# A nanobody against a papain-family peptidase

Target, a peptidase C1A domain from a rosid plant: SNTQSSDYLAATISGYETIPSNDEEALLKAVSQQPVSTVIDGSGYVFKYYSGGVFDGECGTEMSHAVAIVGYGINEEGTKYWLVKNSWGESWGENGYMRIKRDVDAPEGMCGLARLAFYPLA

Starting nanobody: QVQLQESGGGLVQAGGSLRLSCVASGRSISRDLMVWFRQAPGKERKFVAAIFLSLTIYAESVKGRFTISRDNAKNTVHLQMNSLKPEDTAVYYCHSLDILLNEGYWGKGTQVTVSS

Modelled complex:
């Protein structure tokens, strides 16, 4: 039931599963089973003004902004992406969501999203 | 007025050790994502190590040599740096992120210089 939201946050704080750092393949497996929390650099100018499409712009390297990865896919041009839920309201990005390029050369992923990823146990 | 104060930097010969501390005031950091970054002159700031609850992660270049830890009773995060190399020379910054509020704070940095 929905009465578990505060219990769920407590489980996140006290018990969680981490995804191996810098491993987008492991991240994909985890996201296929549940939403995954991660931390990205949200301070970049292009990121702050993102309005649509698969983001592949410049990011900083700060771990400054928490988001949730809620899915993944491939767009019509064959570009792989992560579907990310942000906390800046529905007017930002694609109705509050962002598609970020997936399987990039950098092991930490686009905007560092593969560095520290985790989800609650239970 | 959340403030982070780094200390413990200095000059050390290659192979030596340093222990950095980051003391927070104005809020408890026990549930924050705490991160050490470093910035060499003319370079971008780079990730070094992070601690969130009991999770720790490290940049590949420091794995096995650096250890991040947190003392919640003292509201302090440490970075134990062993087997230091000239490439570790940088200003080291502490960063605190409240994941729930998405609010972050930077320290002022502490210089680490490793001579060969």
């Amino acid at each position: 039931s929905n009465t578990q939201s505060s219990d769920y946050l407590a489980a996140t704080i006290s018990g969680y599963e981490t995804i191996p750092s810098n491993d987008e393949e492991a991240l994909l497996k985890a996201v296929s089973q549940q939403p995954v929390s991660t931390v990205i650099d949200g301070s970049g100018y292009v990121f702050k003004y993102y309005s649509g499409g698969v983001f592949d712009g410049e990011c900083g390297t700060e771990m400054s902004h928490a988001v949730a990865i809620v899915g993944y896919g491939i767009n019509e041009e064959g570009t792989k992406y992560w579907l990310v839920k942000n906390s800046w309201g529905e007017s930002w990005g694609e109705n509050g969501y962002m598609r970020i390029k997936r399987d990039v050369d950098a092991p930490e992923g686009m905007c560092g999203l593969a560095r520290l990823a985790f989800y609650p146990l239970a | 007025q959340v403030q982070l104060q780094e200390s413990g930097g200095g000059l050390v010969q290659a192979g030596g050790s340093l222990r950095l501390s980051c003391v927070a005031s104005g809020r408890s950091i026990s549930r924050d994502l705490m991160v050490w970054f470093r910035q060499a002159p003319g370079k971008e700031r780079k990730f070094v190590a992070a601690i969130f609850l009991s999770l720790t992660i490290y940049a590949e270049s420091v794995k096995g040599r650096f250890t991040i830890s947190r003392d919640n009773a003292k509201n302090t995060v440490h970075l134990q740096m062993n087997s230091l190399k000239p490439e570790d020379t940088a200003v080291y910054y502490c960063h605190s992120l409240d994941i729930l509020l998405n609010e972050g704070y930077w320290g002022k940095g502490t210089q680490v210089t490793v001579s060969s």

The site spans target strand residues Tyr16, Thr18, Val39 and Phe118, loop residue Leu116, and the stretch from Glu62 to Ala66. Numbering runs sequentially along each chain, without an antibody scheme. Every structure here, and every gain, loss or tie, is a computational estimate rather than a measurement. Each variant is built on the baseline, the best design so far.

## The CDR loops around target Tyr16

Problem: Binder Leu100, in CDR3, only grazes target Leu9. Would L100E make the complex more or less stable?

Solution: More stable, by prediction, so this becomes the baseline. Glu100 hydrogen-bonds to target Tyr16, and binder Arg31 and Leu53 reach target Ser14. A polar group may suit this spot better than a leucine with little to cover.

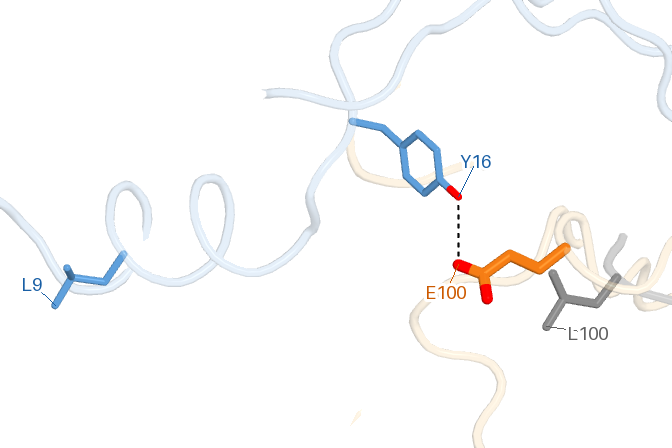
L100E near target Leu9 and Tyr16, with the old side chain gray, the new one orange and target residues blue. These views use one predicted model apiece and draw its polar contacts as dashes; the text goes by what most predictions agree on, which may be fewer bonds.

Problem: Binder Arg31 touches target Tyr16 and the Ser14 backbone, Ile57 touches Leu116, and Ile99 touches Phe118. Evaluate R31L, I57L and I99V together: better, worse or equivalent?

Solution: A better predicted binder, and all three carry forward. Leu31 gives up the backbone hydrogen bond, but Leu57 adds target Met63 and Arg115, and Val99 adds Tyr16. Broader nonpolar packing may explain the shared gain.

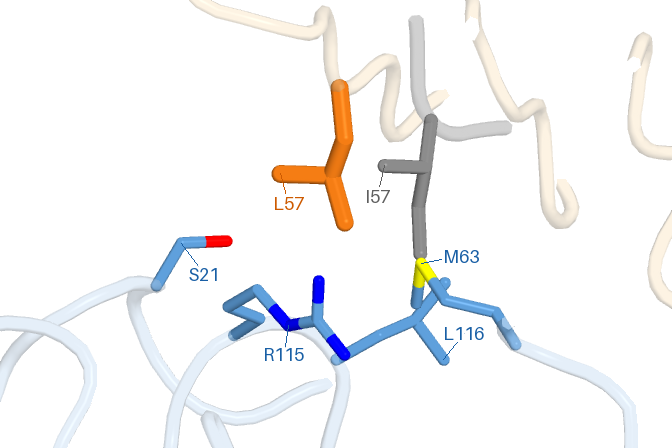
I57L beside target Met63, Arg115 and Leu116.

Problem: In CDR2, binder Phe52 covers target Tyr16, Thr18, Leu116 and Phe118, and Leu55 covers Thr18 and Leu116. CDR3's Glu103 has no steady partner. Is binding worse or better with F52I, L55N and E103A?

Solution: Predicted to be far worse. Ile52 loses target Tyr16 and Thr18, Asn55 loses Leu116, and Ala103 stays free. Thinner coverage of this largely hydrophobic patch is a plausible cause.

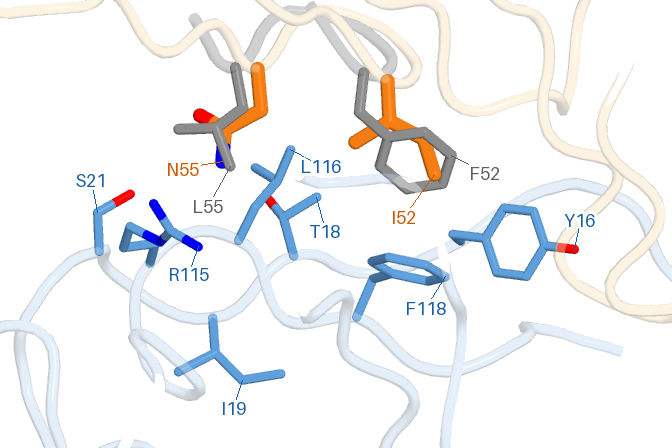
F52I and L55N near target Tyr16, Thr18, Leu116 and Phe118.

## Target Val39, Phe118 and the Met63 to Ala66 stretch

Problem: Binder Leu53 rests on target Tyr16, while Asn102 hydrogen-bonds to His65 and the Ala66 backbone. Do L53W and N102L change the nanobody's hold?

Solution: Yes, its predicted hold drops sharply, and no reliable pose emerges. Leucine cannot make asparagine's side-chain hydrogen bonds, and tryptophan may be too bulky.

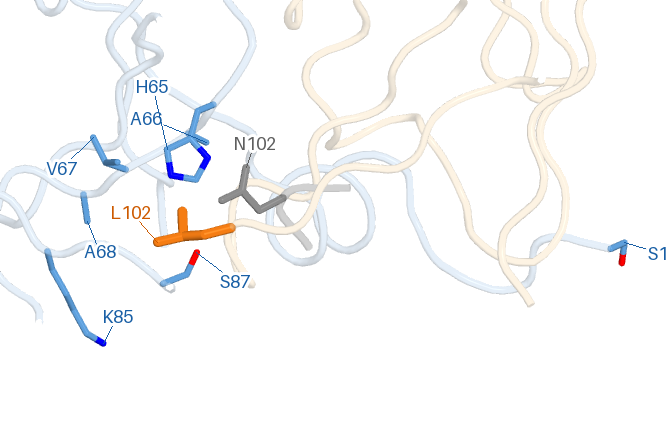
N102L beside target His65, Ala66 and Ser87.

Problem: Binder Leu33 meets target Val39, Ala50 brushes Met63, and Val99 lies against Tyr16 and Phe118. Do L33F, A50D and V99E weaken binding?

Solution: Yes, greatly, in the prediction, which leaves the docking uncertain. Two new charges facing hydrophobic surface could be costly, as could the larger ring.

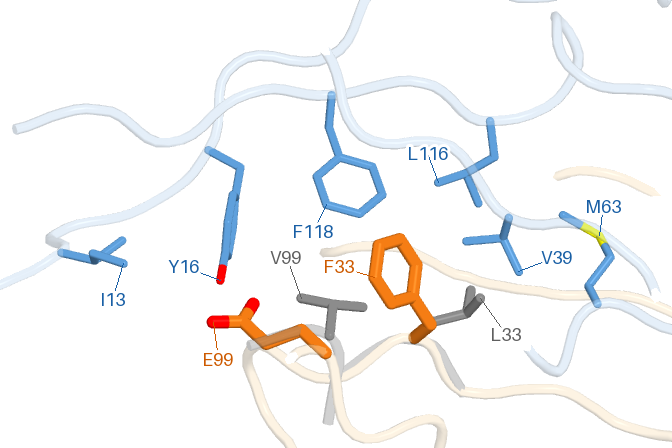
L33F and V99E overlaid on the baseline pose, near target Tyr16, Val39 and Phe118.

Problem: Binder Phe52 covers the patch around target Phe118, Leu97 touches Val39, Ser64 and His65, and Glu100 bonds to Tyr16. Do F52E, L97I and E100G leave binding intact?

Solution: No, predicted binding is badly impaired, with no trustworthy pose. Burying a carboxylate at 52 is one suspect, though isoleucine's branching or glycine's flexibility may also disturb CDR3.

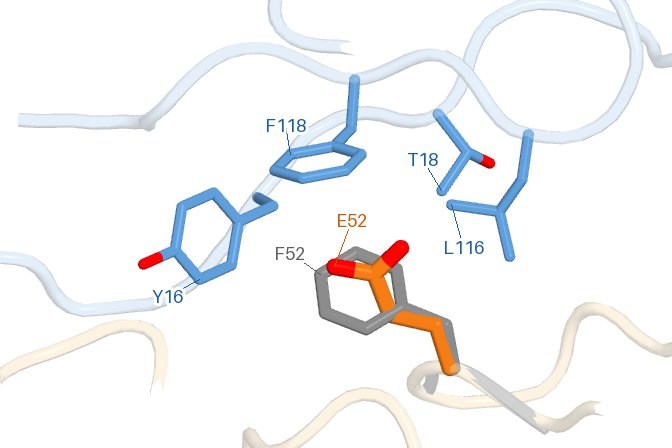
F52E overlaid on the baseline pose, near target Tyr16, Leu116 and Phe118.

Problem: Binder Val35 skims target Met63, while Phe52 and Val99 share Tyr16 and Phe118. Would V35L, F52E and V99W make the complex more or less stable?

Solution: Much less stable, as modelled, and again the placement is unresolved. The recurrence of Glu52 adds suspicion without isolating it, since Trp99 may crowd the same rings.

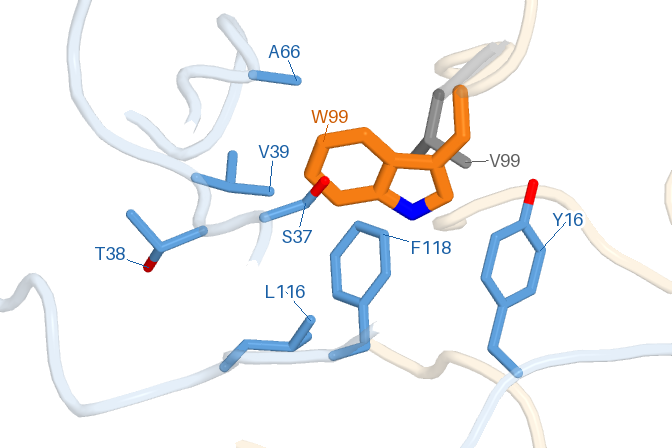
V99W overlaid on the baseline pose, near target Tyr16, Ala66 and Phe118.

## The CDR3 tip

Problem: Binder Val99 sits against target Tyr16 and Phe118, Glu100 bonds to Tyr16, and Leu101 has no lasting contact. Evaluate V99I, E100Q and L101S: better, worse or equivalent?

Solution: About equivalent in predicted binding, so the baseline stays. Ile99 keeps both rings, Gln100 merely brushes target Tyr16, and Ser101 remains free. The hydrogen bond from 100 appears dispensable.

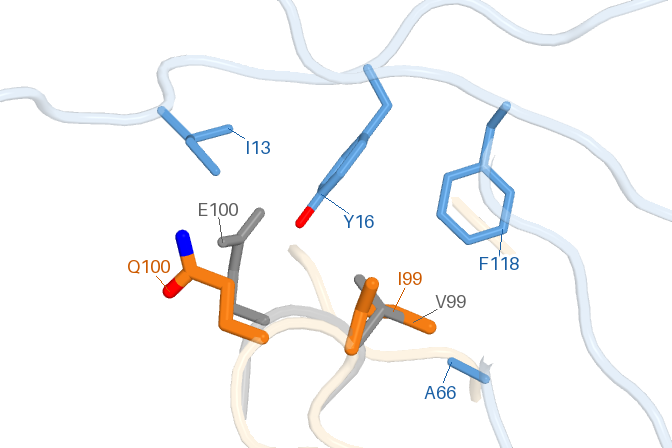
V99I and E100Q near target Tyr16 and Phe118.

Problem: Binder Ser54 has no steady partner, and Val99 and Glu100 hold the contacts just described. Is binding worse or better with S54E, V99L and E100A?

Solution: Neither; the prediction hardly moves, and the baseline stays. Glu54 is free and Leu99 keeps both rings, while the hydrogen bonds from 100 to target Tyr16 and from binder Asn102 to target His65 disappear. Position 99 seems to accept several aliphatic shapes.

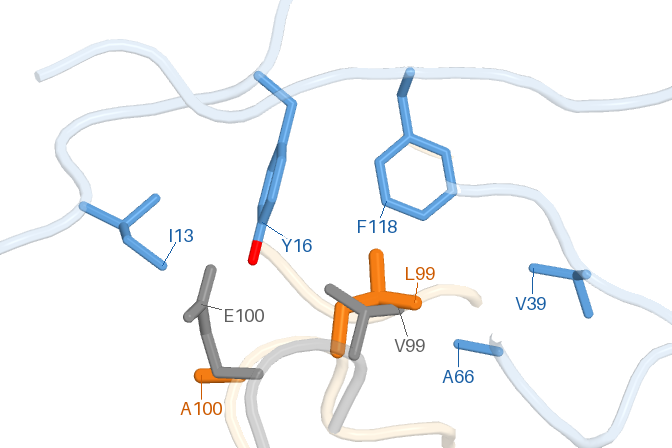
V99L and E100A near target Ile13, Tyr16 and Phe118.

## CDR2 and its neighbors along target Gly15 to Ser21

Problem: Binder Leu53 touches target Tyr16, Leu55 touches Thr18 and Leu116, and Asp98 has no regular contact. Do L53D, L55K and D98N change the hold?

Solution: Yes, it is predicted to hold on better, giving a new baseline. Lys55 stays on target Thr18 and hydrogen-bonds to Ser21 and the Ile19 backbone. Asp53 grazes Tyr16, Asn98 stays free, and binder Phe52 leaves Thr18. This edge may favor polar partners, although no single substitution can claim the gain.

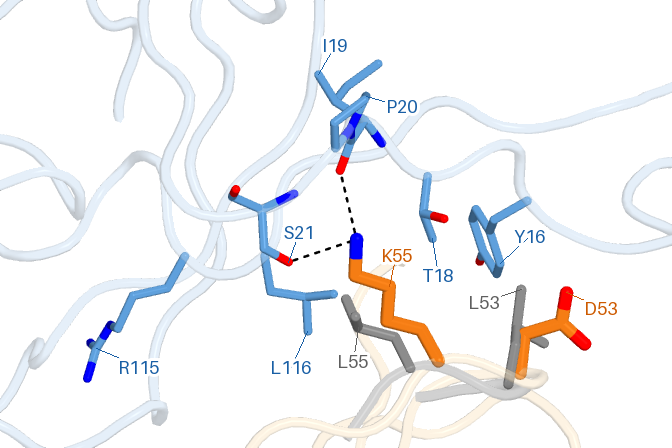
L55K and L53D near target Tyr16, Thr18, Ile19 and Ser21.

Problem: Binder Phe52 and Val99 both contact target Tyr16 and Phe118, and Phe52 also reaches Leu116. Do F52Y and V99P weaken binding?

Solution: Yes, the predicted loss is large. Pro99 leaves both rings, Tyr52 loses target Leu116, and binder Lys55 loses its bond to target Ser21. Proline may bend CDR3 away, and the added hydroxyl may fit poorly.

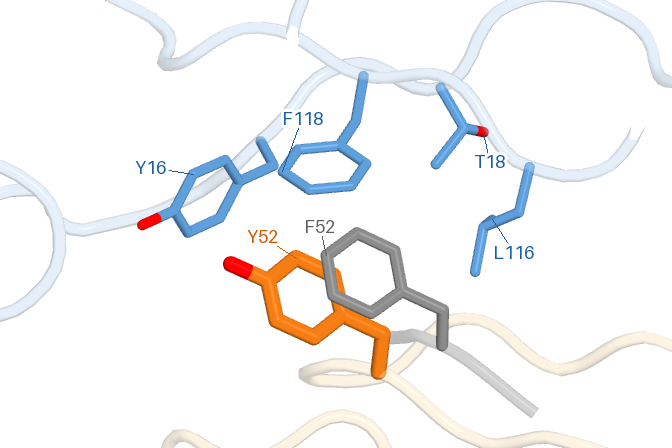
F52Y beside target Tyr16, Leu116 and Phe118.

Problem: Binder Leu31 lightly touches target Ile13, Gly15 and Tyr16, Asp53 brushes Tyr16, and Val99 rests on Tyr16 and Phe118. Do L31V, D53N and V99I leave binding intact?

Solution: No, they impair predicted binding. Val31 loses contact, Asn53 touches only lightly, and Ile99 trades target Tyr16 for Ala66. Since an earlier variant tolerates Ile99, the shorter reach at 31 or lost charge at 53 may matter more.

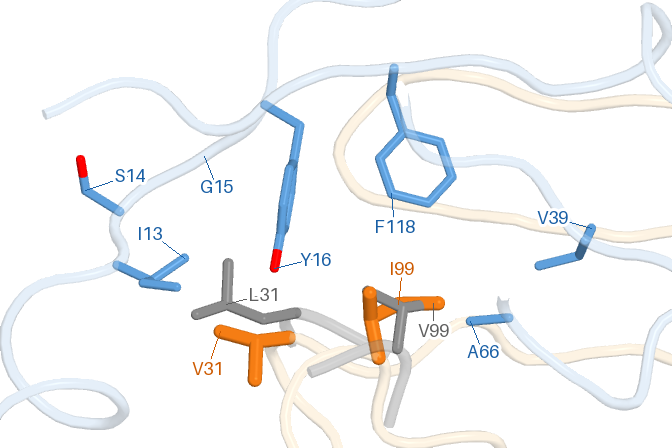
V99I and L31V near target Ile13, Tyr16, Ala66 and Phe118.

Problem: Binder Ser54 still lacks a steady partner. Would S54E alone make the complex more or less stable?

Solution: About equally stable, by computation, and it is not kept. Glu54 finds no partner either, so it probably faces solvent.

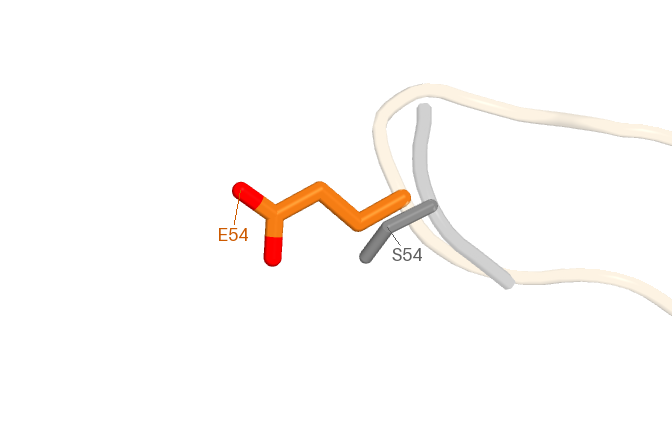
S54E, with no target residue close enough to draw.

Problem: Binder Phe52 contacts target Tyr16, Leu116 and Phe118, while Lys55 touches Thr18 and bonds to Ile19 and Ser21. Evaluate F52L with K55S: better, worse or equivalent?

Solution: A better binder in the model, and the new baseline. Leu52 keeps both rings, and Ser55 exchanges lysine's hydrogen bonds for one to target Thr18. Binder Asp53 and Leu57 gain packing against target Gly15 and Met63, respectively. The smaller pair may let CDR2 settle closer.

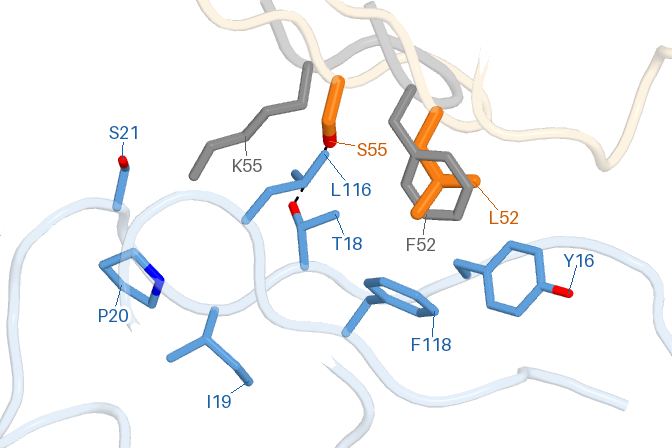
F52L and K55S near target Tyr16, Thr18 and Phe118.

## The flanks at target Ile13 and Met63

Problem: Binder Leu31 now packs against target Ile13 and Tyr16, Asp53 touches Gly15 and bonds to the Tyr16 backbone, and Leu57 meets Met63 and Arg115. Is binding worse or better with L31A, D53S and L57E?

Solution: Far worse, the prediction says. Ala31 and Ser53 only skim target Tyr16, and Glu57 abandons Met63 while bonding to Ser21. One new hydrogen bond apparently cannot repay these losses.

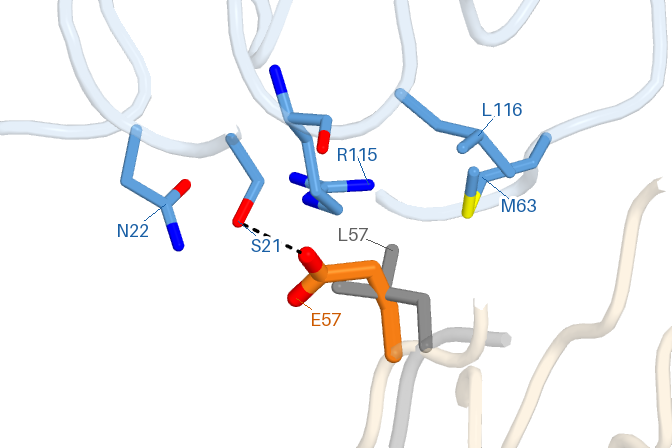
L57E near target Ser21, Met63 and Arg115.

Problem: Binder Leu57 spans target Met63 and Arg115. Does L57W alone change the hold?

Solution: Yes, the predicted hold weakens. Trp57 reaches target Thr18, Leu116 and the Arg115 backbone but leaves Met63, and binder Leu97 loses target Ser64 and His65. Despite other new contacts, the large ring seems to shift the nanobody unfavorably.

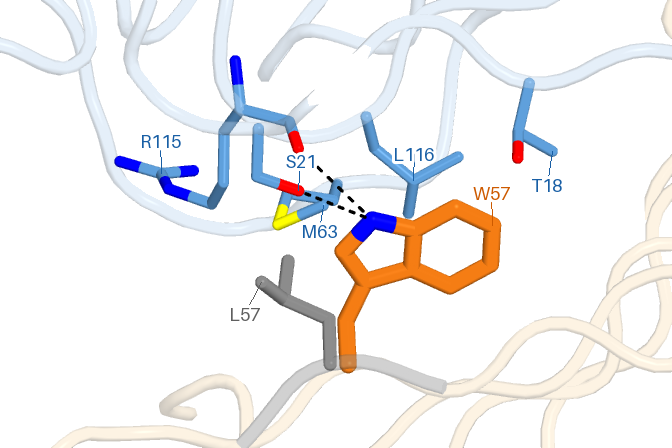
L57W near target Thr18, Met63, Arg115 and Leu116.

## What this target wants

The best design is the baseline reached with F52L and K55S. It has a confidently modelled interface and far better predicted binding than the start.

Final sequence: QVQLQESGGGLVQAGGSLRLSCVASGRSISLDLMVWFRQAPGKERKFVAAILDSSTLYAESVKGRFTISRDNAKNTVHLQMNSLKPEDTAVYYCHSLNVELNEGYWGKGTQVTVSS

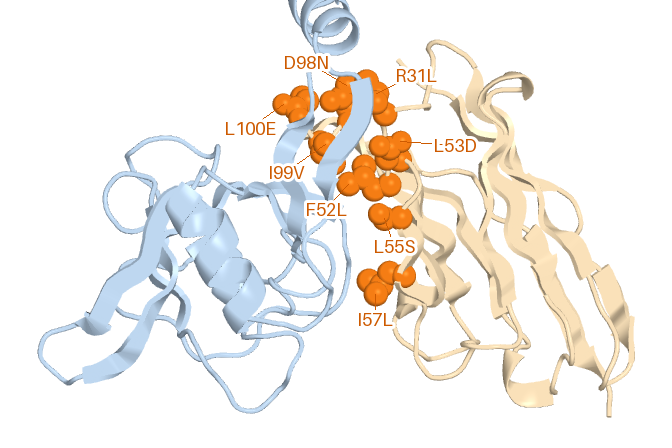
The final complex, with the target pale blue, the binder pale orange and side chains that differ from the start as orange spheres.

The predictions favor moderate-sized nonpolar side chains at binder positions 52 and 99 against target Tyr16 and Phe118, with Leu31 on Ile13 and Tyr16, and Leu57 on Met63 and Arg115. Along the strand they favor hydrogen bonding, from binder Asp53 to the Tyr16 backbone and from Ser55 to Thr18. Binder Asn102 at target Ala66 and Ser87, Leu33 at Val39, and Leu97 at Ser64 and His65 look worth preserving, as do the untested framework contacts from Phe37 and Phe47 to Glu62 and Met63. Binder position 54 is tolerant, and 100 accepts glutamate, glutamine or alanine.

The predictions disfavor tryptophan at 57. Less certainly, because these substitutions come in groups, they disfavor charge at 52 or 99, proline or tryptophan at 99, and shorter side chains at 31.